Researcher: The target is a CinA C-terminal domain-containing protein from Bacteroidota.

Target sequence: MEQKINECSKLIADKGLTIAFAESATAGWLCSEFALSEFSGSVLKGGIVCYDAALKESLLKVPHEIIERYIPESMEVTDELAKRLPALIPADICVGVTGLTTPGGSETQEKPVGTMFISITIRHELHHQRFNFSGDCESIIAQTIQATADMLTHILDTD

Starting minibinder: SEAFLNLFSSFLSLFGKKLSEEDKKILLENSEKIDKDKEAYKELFRLNSEYEESGGDEEIKEKIKELFKKVAKKYGIERIIKYL

The predicted pose of the binder on its target:
Amino acid sequence: MEQKINECSKLIADKGLTIAFAESATAGWLCSEFALSEFSGSVLKGGIVCYDAALKESLLKVPHEIIERYIPESMEVTDELAKRLPALIPADICVGVTGLTTPGGSETQEKPVGTMFISITIRHELHHQRFNFSGDCESIIAQTIQATADMLTHILDTD
Amino acid sequence: SEAFLNLFSSFLSLFGKKLSEEDKKILLENSEKIDKDKEAYKELFRLNSEYEESGGDEEIKEKIKELFKKVAKKYGIERIIKYL
């Protein structure tokens, strides 16, 4: 994980880009892993933790109707996090993350614990992906961080 | 990297299927050569995104299956086709 994050951050830095995060279930771990990179001073703008659903509305102005219709842990809400983050934290790359890391929430058979949504905006393009990870809460978060770095690397390598 | 493993296992889990530990190991052993196939990843990410946006369109699901089969044949990991 550390080496992959550092390589991802180097690629962002080499392109002269910056990155910011809007995190629900990962609760700041994604942003903090990027802070450990040797390139963090040039690429990392910051992040917010919008863990409670109301914070997505108050901090990022995600419409209440979208959260009510799709629930907070959804691709649709995650897309809104990524799309709306630049107004709060201007950055070239904006990442939104939601998902289900612990039981007792909104999980269903179609959206079980381990379901994670990652949305990334780069140069006005939206890239998003659903993943279904296994393991405990910490393992699901670690896999999400790794998957985010993989998505970023593939997007930046193919442009 | 674990990128291909994560995409494949996430796709299978949507249909109640799990990779065996042996097949996970095989995917990881081949991951570096698969990681270099940028066009395959671009298409996998695109189709998975379209599948989610469509709410589970069966035609898109079949395209994803065919792409996983094509990658499996290209990189000599055909044993994973049994899951599809």
């Amino acid at each position: 994980m550390e080496q992959k994050i550092n390589e991802c951050s180097k690629l962002i830095a080499d392109k002269g880009l910056t990155i910011a995060f809007a995190e629900s279930a990962t609760a700041g771990w994604l942003c903090s892993e990027f802070a450990l990179s040797e390139f963090s001073g040039s690429v990392l703008k910051g992040g917010i933790v919008c863990y409670d659903a109301a914070l997505k509305e108050s901090l990022l102005k995600v419409p209440h109707e979208i959260i009510e219709r799709y629930i907070p842990e959804s691709m649709e809400v995650t897309d809104e996090l990524a799309k709306r983050l630049p107004a709060l934290i201007p950055a070239d790359i904006c990442v939104g993350v939601t998902g289900l890391t612990t039981p007792g929430g909104s999980e269903t058979q179609e959206k079980p614990v381990g379901t994670m949504f990652i949305s990334i905006t780069i140069r006005h393009e939206l890239h998003h992906q659903r993943f279904n990870f296994s393991g405990d809460c910490e393992s699901i978060i670690a896999q999400t961080i790794q998957a985010t770095a993989d998505m970023l690397t593939h997007i930046l390598d193919t442009d | 990297s674990e990128a291909f493993l994560n995409l494949f296992s996430s796709f299978l889990s949507l249909f109640g299927k799990k990779l065996s530990e042996e097949d996970k190991k095989i995917l990881l052993e081949n991951s570096e050569k698969i990681d270099k196939d940028k066009e395959a990843y671009k298409e996998l990410f695109r189709l998975n995104s379209e599948y989610e946006e469509s709410g589970g369109d069966e035609e898109i699901k079949e395209k994803i299956k065919e792409l996983f089969k094509k990658v499996a044949k290209k990189y000599g990991i055909e044993r994973i086709i049994k899951y599809l």

All structures and binding effects discussed here are inferred by computation, not measured.

The first round is L14→I, in the binder's helix 1. What happens?

Modeller: It is predicted to destabilize the complex greatly. Leucine only grazes target R130 and N132, yet with isoleucine the binder has no reliable placement. Such light contacts don't explain that; perhaps branching next to the backbone disturbs the helix here.

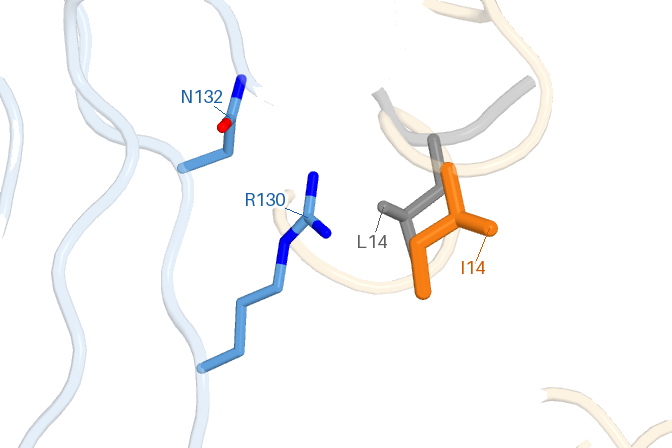
L14→I beside target R130 and N132, with the old side chain gray, the new one orange and target residues blue. The close-ups each come from a single predicted structure, whose polar contacts are dashed; the discussion ignores those that don't recur across predictions.

Researcher: What about S10→R, a turn earlier?

Modeller: It is far inferior by the score. Serine lies against target F131 and N132 and hydrogen-bonds to the N132 backbone. With arginine, no dependable pose emerges. A site so near the target's backbone probably lacks room for a long side chain.

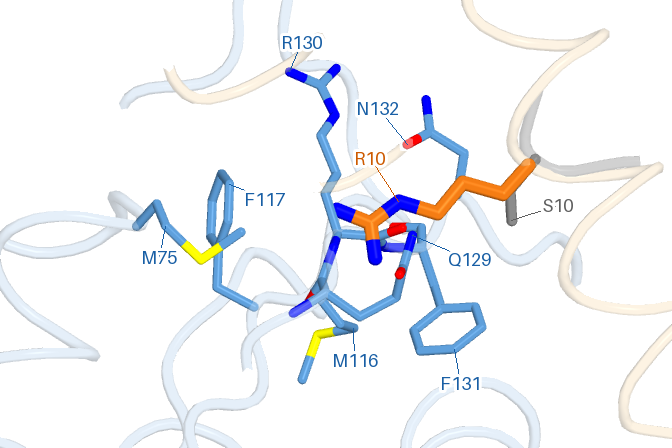
S10→R laid onto the earlier design's pose, with target residues including R130, F131 and N132.

Researcher: And K38→R, in helix 3?

Modeller: The predicted effect is strongly negative. Lysine rests on target D157 and T158, whereas the arginine variant cannot be placed with confidence. Both are positive, so charge alone seems insufficient beside D157. The starting design remains our template.

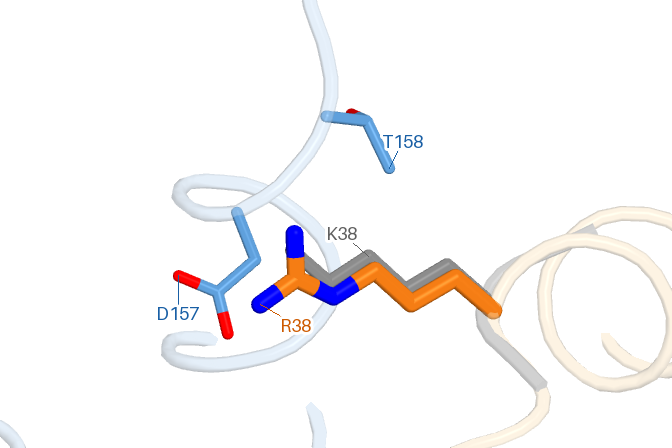
K38→R with target D157 and T158.

Researcher: How does F45→Y fare, further along that helix?

Modeller: It is predicted to boost binding greatly, and this design becomes the template. Both rings sit against target Q129, M151 and H154, so the contacts don't explain the gain. Plausibly the ring keeps its fit on methionine while the added hydroxyl suits the partly polar surroundings.

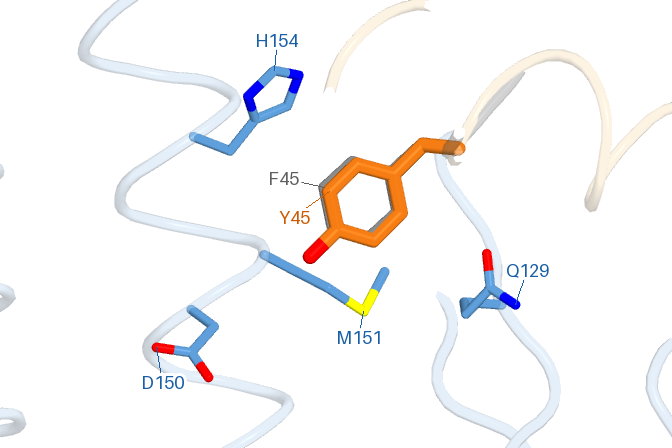
F45→Y among target Q129, D150, M151 and H154.

Researcher: With Y45 in place, what does A3→K do in helix 1?

Modeller: It is predicted to diminish binding sharply. Lysine touches target D150, as alanine does, but forms no salt bridge, and binder S13 loses its hydrogen bond to target N132. Placing opposite charges near each other does not ensure that they pair.

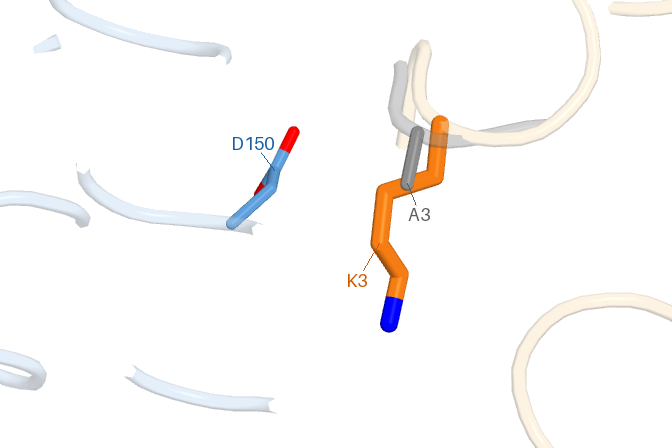
A3→K next to target D150.

Researcher: And L7→F, in the same helix?

Modeller: By the score, it is far inferior to the template. Leucine contacts target Q129 and F131; phenylalanine keeps only F131. Binder N48 gains a hydrogen bond to target Q129, but binder N6 and S13 lose their hold on target F131 and N132, respectively. The bulkier ring may push helix 1 out of position.

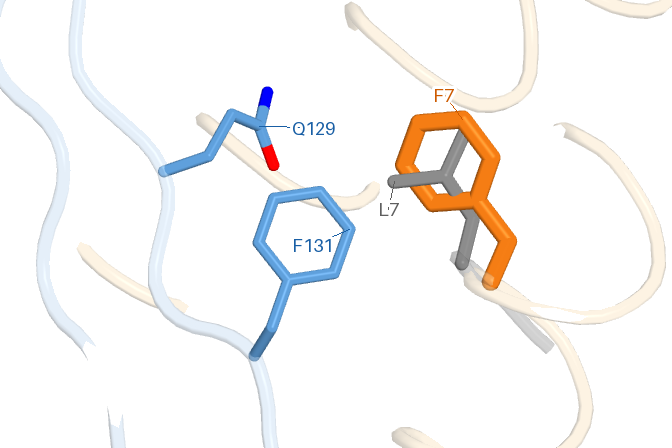
L7→F with target Q129 and F131.

Researcher: What comes of E52→Y, in helix 3?

Modeller: The predicted effect is about neutral, so the template stays. Glutamate meets target M75 and forms a salt bridge with target R130, while tyrosine simply leans on R130. Binder A3, S13 and N48 gain hydrogen bonds to target D150, N132 and Q129, respectively. Other contacts disappear, including the salt bridge from binder K38 to target D157, so gains and losses may cancel.

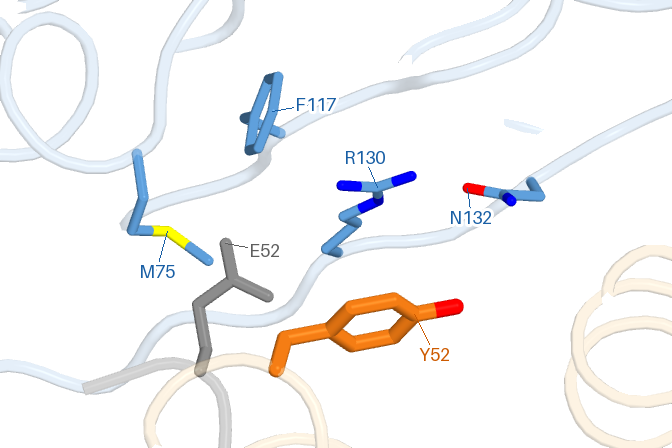
E52→Y amid target M75, F117, R130 and N132.

Researcher: The next mutation is S1→D, at the binder's N-terminus. What is the result?

Modeller: It is predicted to destabilize the complex substantially. Serine just brushes target K4 and D150. Aspartate makes a salt bridge with K4 but also brings its negative charge close to D150, and that repulsion likely outweighs the new pairing.

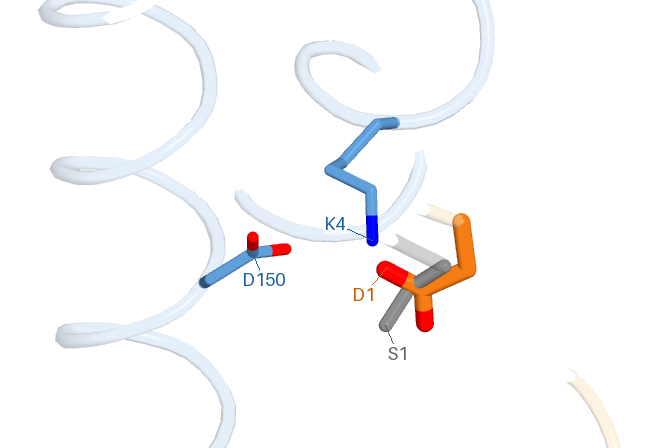
S1→D near target K4 and D150.

Researcher: Back in helix 1, what about L7→A?

Modeller: A large drop in binding is predicted. Leucine's packing against target Q129 and F131 gives way to an uncertain pose. Since phenylalanine also fares poorly, the site seems to need leucine's intermediate size, with alanine too short to fill it.

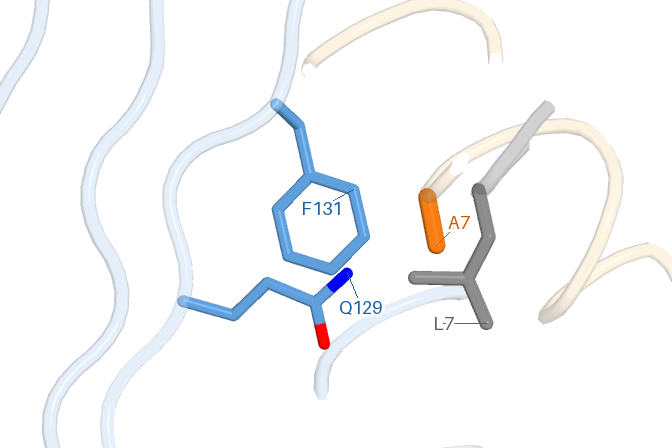
L7→A beside target Q129 and F131.

Researcher: How does N48→H, in helix 3, compare?

Modeller: It is inferior by the score. Asparagine sits against target Q129, which histidine hardly reaches. The rigid ring may fit beside that glutamine less readily than the small amide does.

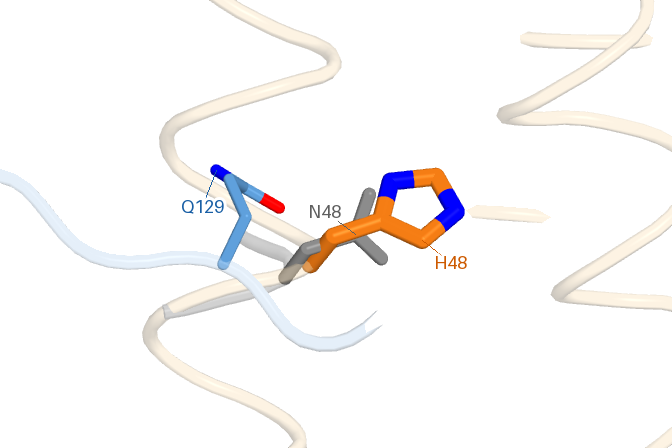
N48→H with target Q129.

Researcher: What does L14→Q do in helix 1?

Modeller: Predicted binding is essentially unchanged, and the template keeps leucine. Glutamine skims target R130 and N132 just as lightly, although binder S13 loses its hydrogen bond to N132. This position apparently need not be hydrophobic.

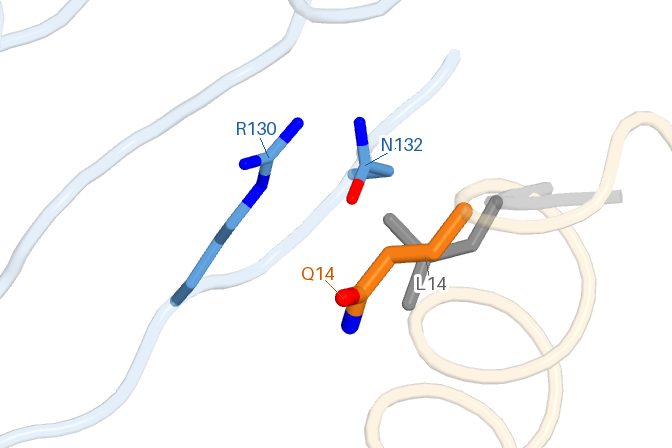
L14→Q near target R130 and N132.

Researcher: And L14→F at the same position?

Modeller: It is about level by the score and is not adopted. The ring makes fuller contact with target R130, while binder K38 loses its salt bridge to target D157. Tolerance of both glutamine and phenylalanine supports the idea that isoleucine's trouble is its branching.

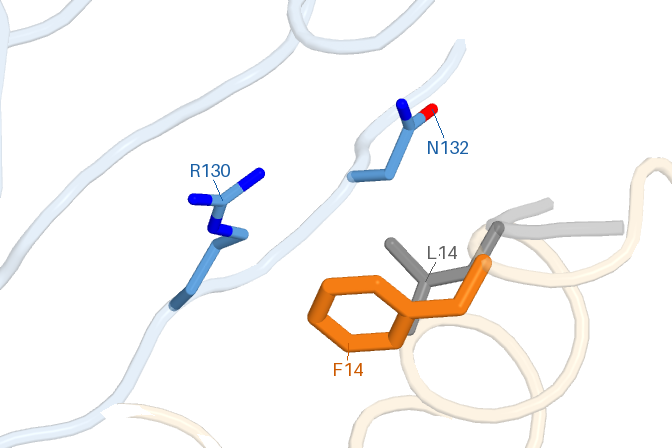
L14→F near target R130 and N132.

Researcher: What happens with S49→N, in helix 3?

Modeller: The predicted effect is heavily negative. Asparagine keeps serine's hydrogen bond to target H128 and adds packing against it. However, binder E53, E52 and S13 lose packing with target H128, M75 and N132, respectively. The larger side chain may hold the rest of the interface away.

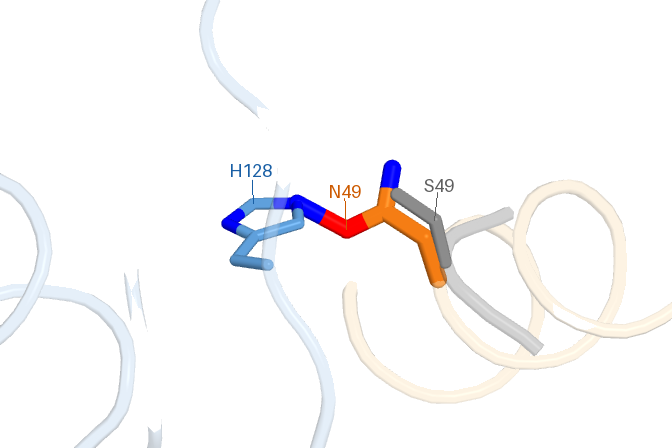
S49→N beside target H128.

Researcher: And K42→Y, also in helix 3?

Modeller: It is predicted to destabilize the complex severely. Lysine has only glancing contact with target H154, and the tyrosine variant finds no convincing pose. Crowding by the ring is possible, but the contacts leave the cause open.

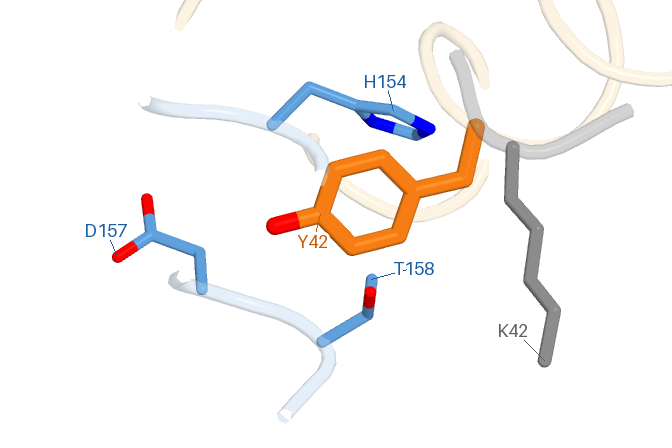
K42→Y with target H154, D157 and T158.

Researcher: What about its neighbour, with Y41→I?

Modeller: That mutation is predicted to stabilize the complex, and it joins the template. Isoleucine lies against target H154, as tyrosine does. Elsewhere, binder S1 and the backbone of binder E2 gain hydrogen bonds to target D150, while binder A3 loses contact with it. The smaller side chain may let the binder settle differently.

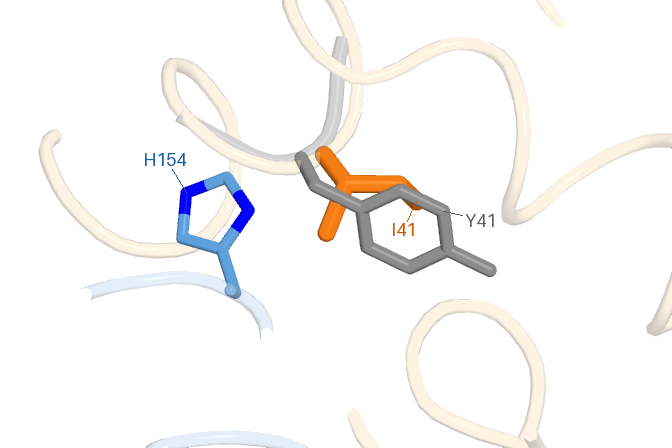
Y41→I next to target H154.

Researcher: Which design is best overall?

Modeller: The one carrying F45→Y and Y41→I. It is far superior to the start by the score, and its interface is predicted with confidence.

Its sequence: SEAFLNLFSSFLSLFGKKLSEEDKKILLENSEKIDKDKEAIKELYRLNSEYEESGGDEEIKEKIKELFKKVAKKYGIERIIKYL

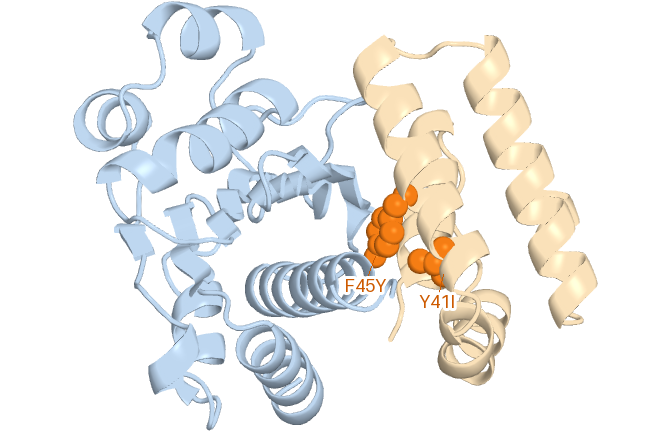
The whole final complex, with the target pale blue, the binder pale orange and the side chains from F45→Y and Y41→I as orange spheres.

Researcher: So what does this target want from a binder?

Modeller: The predictions favor helices 1 and 3 fitted closely over the target's H128–F133 strand and the helix bearing D150, M151 and H154. On binder helix 3, they favor tyrosine at 45 against target Q129, M151 and H154, and a compact hydrophobic isoleucine at 41. Around these, binder K38 pairs with target D157, and binder S49 and E53 hydrogen-bond to target H128. Binder E52 pairs with target R130, though tyrosine does about as well there.

On binder helix 1, they favor a medium-sized leucine at 7 and a small serine at 10 that bonds to the target's backbone. Position 14 accepts leucine, glutamine or phenylalanine, but disfavors isoleucine.

The predictions also argue against extra bulk at binder positions 3, 7, 10, 42, 48 and 49, shrinking 7 to alanine, arginine at 38, and a negative charge close to target D150. A new local contact is worth judging alongside what the rest of the interface loses.